Shaping a minibinder for a bacterial DUF6194 protein

This site on a bacterial DUF6194 domain-containing protein poses a mixed chemical problem. Tyrosines and tryptophans offer surfaces to pack against, but they sit among lysines, arginines and acidic side chains. A binder has to cover the rings without stranding those charges away from water or a partner.

Target sequence: MNAKQLEQWILGNYQGVIVTDAYRERSFFYNPDGSLPKGIYFATIKESDGPNDKTSNLDREGIYRLSLGVEKKQYQKLFGEIPKRPAKGEIVELDFDFTTTGMLMPHPIYAWLGWVCINNPDSENLDFLKHLFDISYQNVLVKFAKKK

Starting minibinder, 91 residues: GLEERADEMSPKVTNYEQALELVDLVIDLVRETGNYASDSESASASASDDDSVDEEEIHYLIMMFHNDALDDISLRELRALRRRVIRKIRQ

Computed backbone of the complex, before any changes:
Amino acid sequence: MNAKQLEQWILGNYQGVIVTDAYRERSFFYNPDGSLPKGIYFATIKESDGPNDKTSNLDREGIYRLSLGVEKKQYQKLFGEIPKRPAKGEIVELDFDFTTTGMLMPHPIYAWLGWVCINNPDSENLDFLKHLFDISYQNVLVKFAKKK
Amino acid sequence: GLEERADEMSPKVTNYEQALELVDLVIDLVRETGNYASDSESASASASDDDSVDEEEIHYLIMMFHNDALDDISLRELRALRRRVIRKIRQ
Repeated sequence: MNAKQLEQWILGNYQGVIVTDAYRERSFFYNPDGSLPKGIYFATIKESDGPNDKTSNLDREGIYRLSLGVEKKQYQKLFGEIPKRPAKGEIVELDFDFTTTGMLMPHPIYAWLGWVCINNPDSENLDFLKHLFDISYQNVLVKFAKKK
Repeated sequence: GLEERADEMSPKVTNYEQALELVDLVIDLVRETGNYASDSESASASASDDDSVDEEEIHYLIMMFHNDALDDISLRELRALRRRVIRKIRQ
């Protein structure tokens, strides 16, 4: 599945989600009817490395990282203890190969915020991803209602 | 309020002048609420003035804002970020 197909899969499955180019990434926000200026940050697709984000080696041809906010409670179910916030320019202190494709992992920079990632998910990942996205979508619905 | 203004500003940040406006709003917000880390609780001496700033560092702050994590950043870190943004604008 390429990045464009994944974008369409997200938009086809989740009402009220908009996509925009933000922060050097293809960013997905929950903002039905445009009632918030940007909405609730839901997910991102990144297709290339940045100056402080090189650990996944996204500069390989056809490689991208899907990142999803699942909140700390769900993160703990998947990976255990929330890692410490890394220093600027560093990554979380976890023993993962962040270049691996098709494997759900803590986000190398934002895992301490309850974010997870997967490089180039395949068809075997889609059912599990749908499950995670459904949980995260419920969380953004709650967050949105609080902000109105 | 300040939170609503920061929420409006964050999607509009496309240059370092706008980044400075967002950083100033965040500083005012954390001072008003009192919810920020002490210098000893923040992640390392990452508040160095020698480091260059880029879009990813601004994104990092925005991620903290959108994930309700501003109590994990110190005023020292925010003021150092502000100084680096100003230096970038003047280049």

All structures and binding effects here are computed, not measured. Target residues are labelled as such, and all others belong to the binder.

1. D54N+Y60Q changes a loop aspartate that hydrogen-bonds to target N52, and a helix 3 tyrosine that hydrogen-bonds to target R85 and lies against target I109, Y110 and W112. The predicted binding outlook is positive, and both substitutions carry forward. Both hydrogen bonds survive, though Q60 packs only against target Y110. Removing a charge near target D53 may help, but this pair cannot separate the effects.

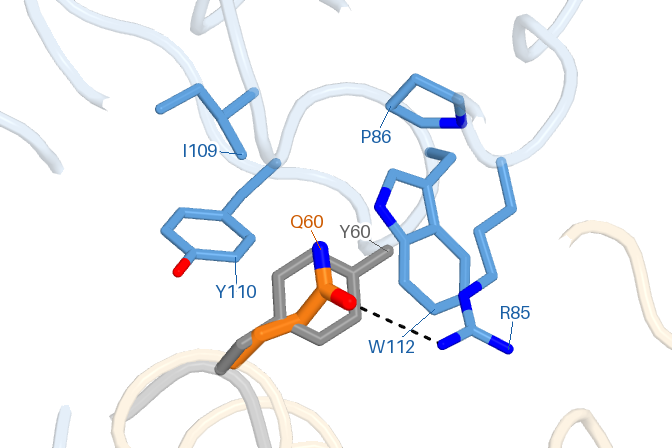
Y60Q beside target R85, I109, Y110 and W112, with the old side chain gray, the new one orange and target residues blue. These views use one predicted model apiece and draw its polar contacts as dashes; only those that persist from model to model count as bonds in the text.

2. P11D+M64W replaces a helix 1 proline touching target K38 and a helix 3 methionine resting on target R85 and W112. Binding-wise, the variant is predicted to be impaired, and it is dropped. D11 adds contact with target P37, and W64 with target L113. The larger ring or the new charge may cost more than that packing returns.

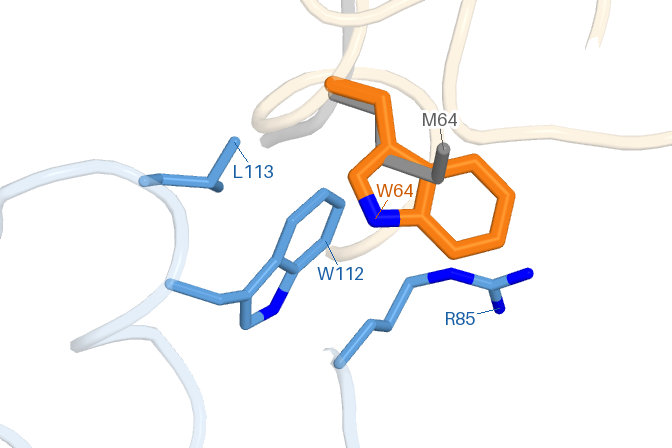
M64W with target R85, W112 and L113.

3. H59V replaces a helix 3 histidine lying against target Y23 and Y110. So, this candidate versus the best design so far: they are predicted to bind about the same, and histidine stays. Valine keeps only target Y23, but small gains elsewhere, including I58 meeting that ring, may compensate.

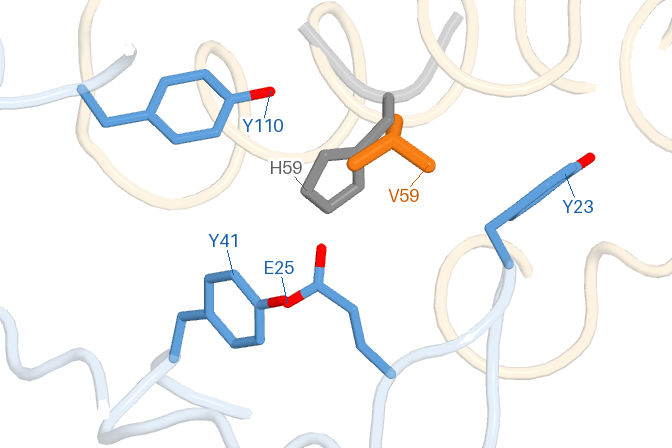
H59V with target Y23, E25, Y41 and Y110.

4. Q60Y restores tyrosine where glutamine hydrogen-bonds to target R85 and touches target Y110. Set against the best design so far, it is modelled as a roughly equivalent binder, so Q60 remains. Tyrosine keeps those contacts and adds target I109 without clear benefit. This points to D54N as the source of the first candidate's gain.

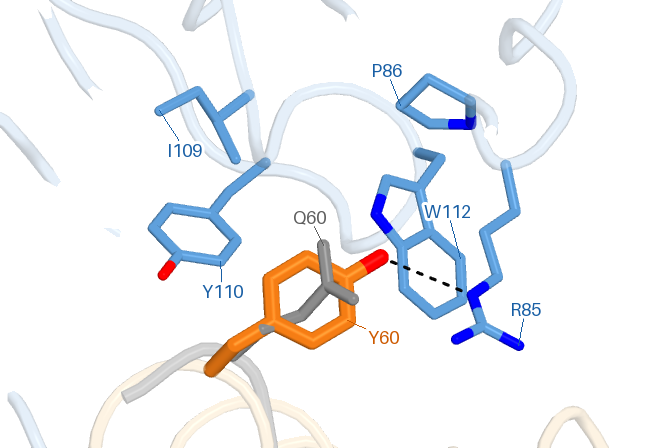
Q60Y with target R85, I109, Y110 and W112.

5. H59R+I62W enlarges two helix 3 residues that both touch target Y23, with H59 also reaching target Y110. The computed outlook is negative, and neither is kept. No reliable bound arrangement emerges, so new contacts cannot be described. Crowding around target Y23 is only a guess.

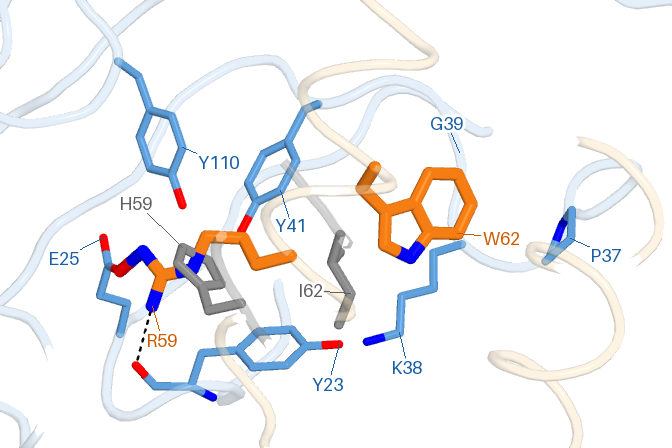
H59R+I62W with target Y23, E25, K38, Y41 and Y110.

6. E57D shortens a helix 3 glutamate that lies against target K88 and forms a salt bridge with it. Predicted binding improves, and D57 carries forward. Aspartate preserves both interactions and adds a hydrogen bond to target N52, so the shorter chain seems to place its carboxylate within reach of both partners. Nearby, E56 gains a hydrogen bond to the backbone of target N52, and H59 to target Y41.

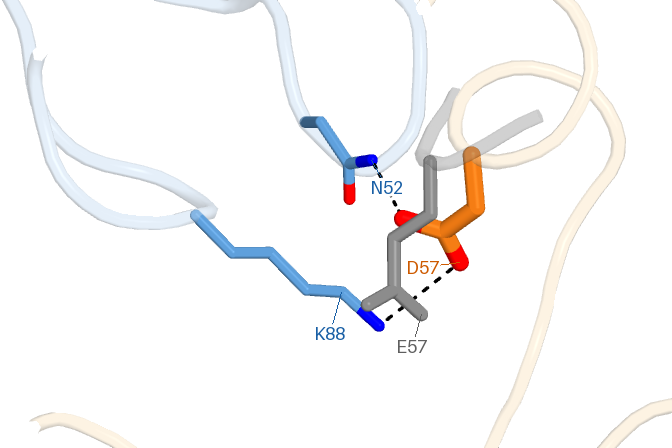
E57D with target N52 and K88.

7. P11A replaces the helix 1 proline that touches target K38. Against the best design so far, the variant is predicted to bind tighter, and A11 is kept. Alanine contacts both target P37 and K38. It also restores the backbone NH that proline lacks, which may steady the helix without adding charge or bulk.

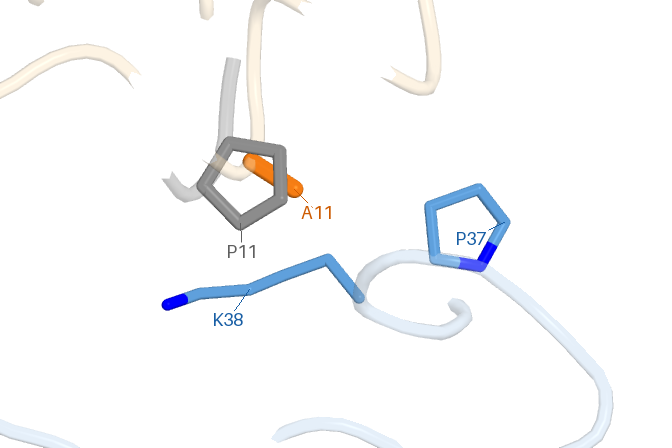
P11A with target P37 and K38.

8. E55D+H59K alters two helix 3 residues: E55 forms a salt bridge with target R24, while H59 now touches target Y23 and Y41 and hydrogen-bonds to target E25. The variant is modelled as a far weaker binder and is discarded. D55 gives up its bridge and rests on target Y23, while K59 keeps both rings and pairs with target E25. The lost bridge or a poorly accommodated lysine could be responsible.

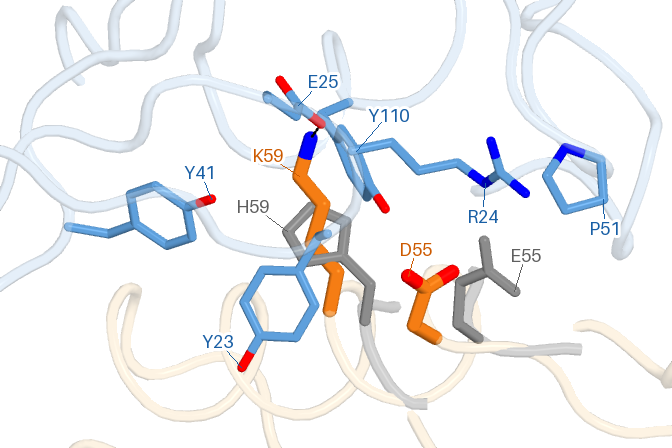
E55D+H59K with target Y23, R24, E25 and Y41.

9. H59V returns, this time removing a histidine that engages target Y23, Y41 and E25. The predicted outlook is negative, so H59 stays. Valine touches only target Y23 and has no polar group for target E25. In candidate 3 the histidine had no such hydrogen bond to lose, which may explain why the same substitution fares differently.

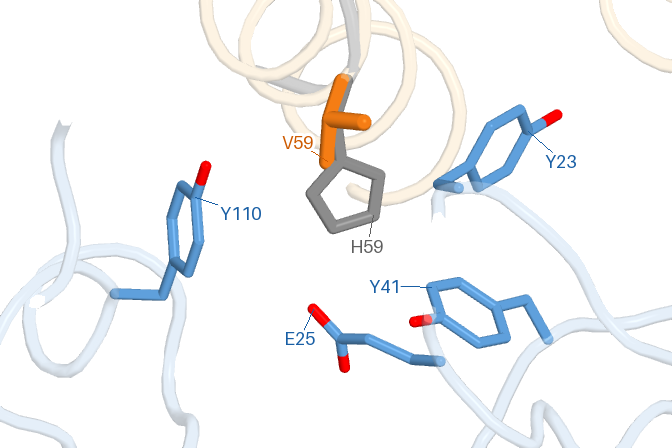
H59V with target Y23, E25, Y41 and Y110.

10. D57Q puts a longer, neutral amide in place of the aspartate that links target N52 and K88. Binding is predicted to be severely impaired, and D57 remains. Glutamine only grazes target K88, losing both the salt bridge and the hydrogen bond. Together with E57D, this suggests that both charge and short reach matter here.

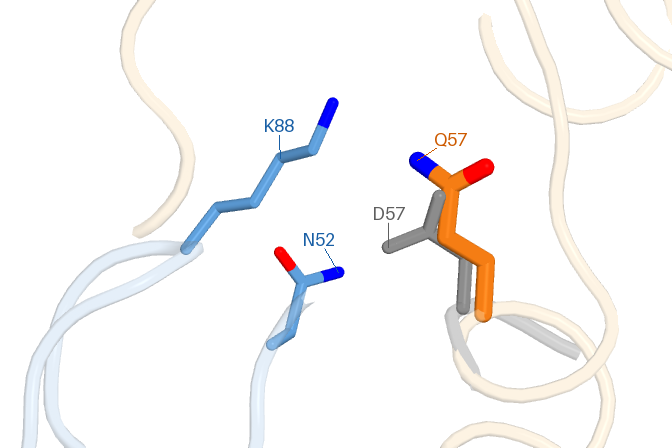
D57Q with target N52 and K88.

11. E8R+M64W reverses a helix 1 charge beside target P37 and enlarges the methionine on target R85 and W112. Versus the best design so far, it is predicted to bind far more weakly and is dropped. R8 finds no stable partner. W64 keeps methionine's neighbours, but Q60 loses its hold on target R85 and Y110. Tryptophan may disturb that patch, although neither candidate containing it tests it alone.

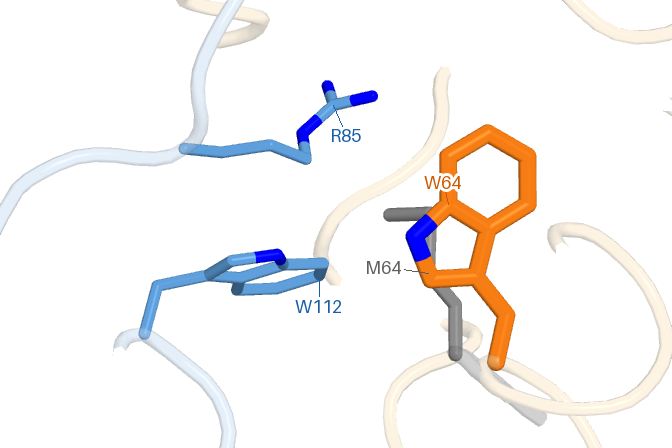
M64W with target R85 and W112.

12. V53I+I62A enlarges a loop valine that just brushes target K88 and trims the isoleucine on target Y23. The variant is a weaker predicted binder, and neither substitution stays. I53 remains marginal, A62 still reaches target Y23, and H59 stops packing against target Y41. Thinner cover over the tyrosines is a plausible cause, though V53I cannot be excluded.

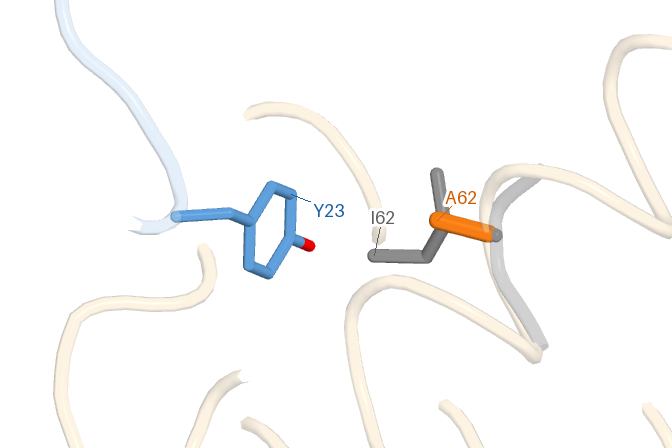
I62A with target Y23.

13. Q60Y+H66D changes the glutamine on target R85 and Y110, plus a helix 3 histidine that only skims target G39, Y41 and K143. The computed outlook is positive, and both carry forward. Y60 hydrogen-bonds to target R85 and spreads over target I109, Y110 and W112. D66 forms a salt bridge with target K38, which also gains a hydrogen bond from S10. Q60Y alone makes little difference in candidate 4, hinting that the bridge matters, but the surrounding sequence has since changed.

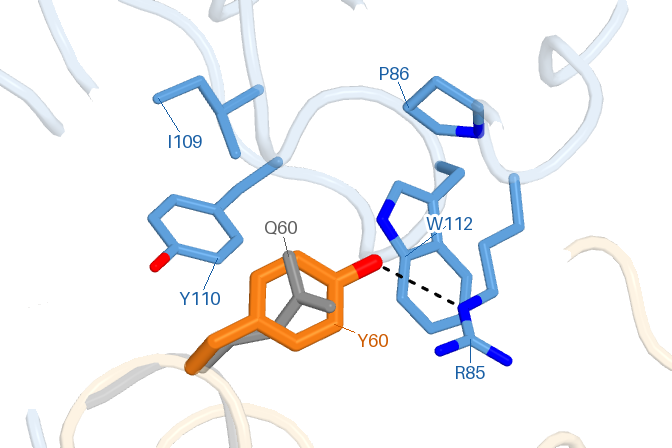
Q60Y with target R85, I109, Y110 and W112.

14. I62F puts an aromatic ring where isoleucine meets target Y23. Binding-wise, the variant is predicted to be impaired, so I62 stays. Phenylalanine keeps that contact and adds target F29, K38 and Y41. The contacts do not explain the loss, though fitting the ring may introduce strain.

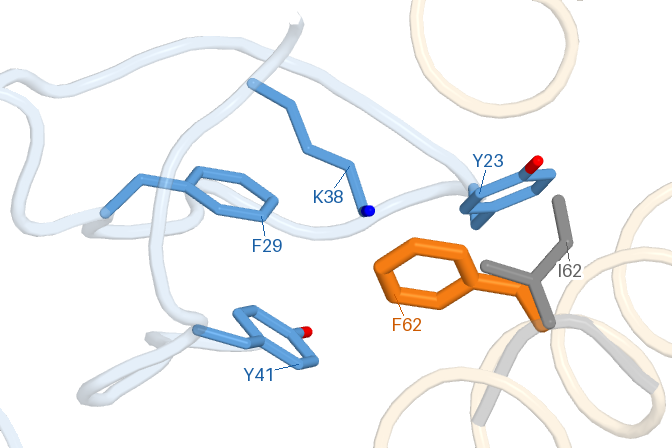
I62F with target Y23, F29, K38 and Y41.

15. E8F replaces the helix 1 glutamate resting on target P37. This candidate and the best design so far are expected to bind about equally, and E8 remains. Phenylalanine touches the same proline, suggesting that this contact does not depend on a negative charge.

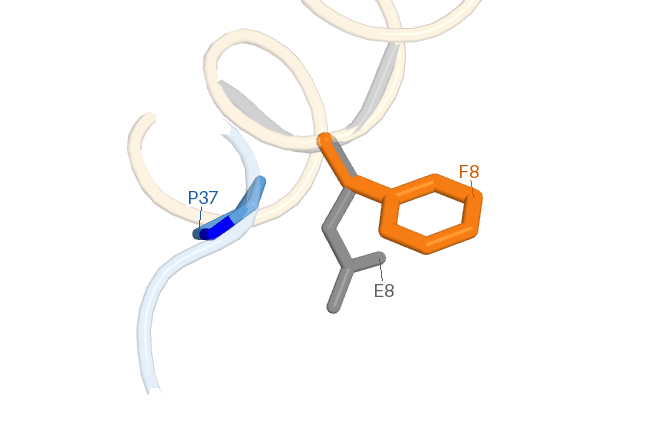
E8F with target P37.

16. A45T+E56R changes a loop alanine with no lasting target contact and a helix 3 glutamate. E56 forms a salt bridge with target K46, lies along target G50, P51 and N52, hydrogen-bonds to the last one's backbone, and sits near the like charge of target D53. The variant is modelled as a weaker binder and is set aside. T45 remains unengaged. R56 hydrogen-bonds to the backbones of target N52 and E90 but leaves target K46, and D57 loses its bond to target N52. Those losses probably outweigh any relief from repulsion.

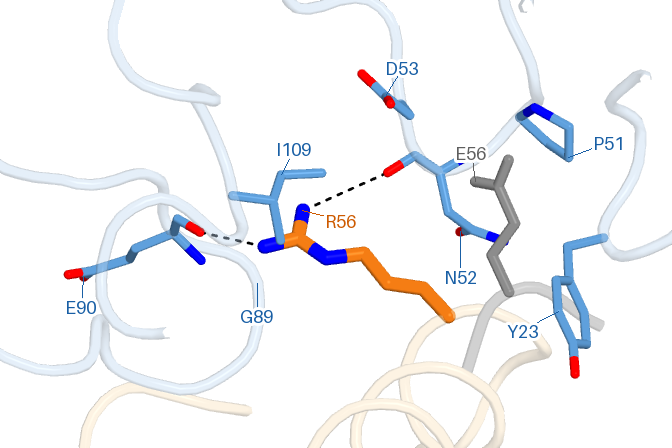
E56R with target P51, N52, D53, G89, E90 and I109.

The best design overall is candidate 13, which differs from the start by P11A+D54N+E57D+H66D, with tyrosine back at position 60. It is predicted to bind far better than the start, with a confidently modelled interface.

Final sequence: GLEERADEMSAKVTNYEQALELVDLVIDLVRETGNYASDSESASASASDDDSVNEEDIHYLIMMFDNDALDDISLRELRALRRRVIRKIRQ

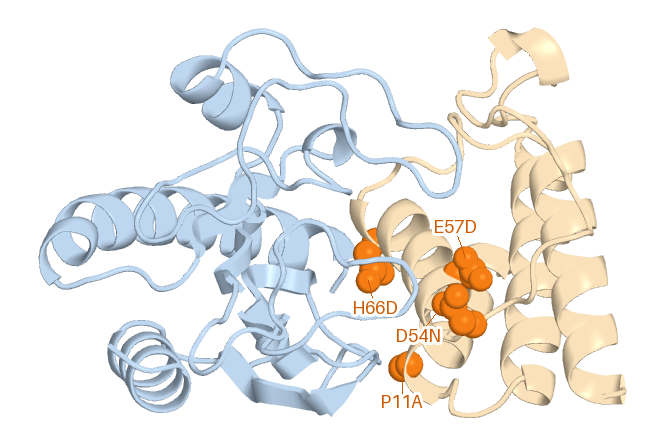
The final complex, with the target pale blue, the binder pale orange and side chains that differ from the start as orange spheres.

The predictions favor an interface carried by helix 3, with acids placed to meet the target's polar groups: E55 at target R24, E56 at target K46, a short D57 at target N52 near K88, and probably D66 at target K38. Around target Y23, they prefer histidine at 59 and a medium-sized hydrophobic isoleucine at 62. M63, M64 and N67 cover the patch around target W112 and W115, though 63 and 67 are never varied. Position 60 accepts tyrosine or glutamine, both of which hydrogen-bond to target R85. Outside this helix, alanine is favored at 11 and, apparently, neutral asparagine at 54, while 8 tolerates glutamate or phenylalanine.

The predictions argue against glutamine at 57, phenylalanine at 62, and valine at 59 once histidine has a hydrogen-bond partner. Paired substitutions add less certain warnings against positive charges at 8, 56 and 59, shorter side chains at 55 and 62, and tryptophan at 62 or 64. On this surface, matching a side chain's reach and charge appears to count for more than touching additional residues.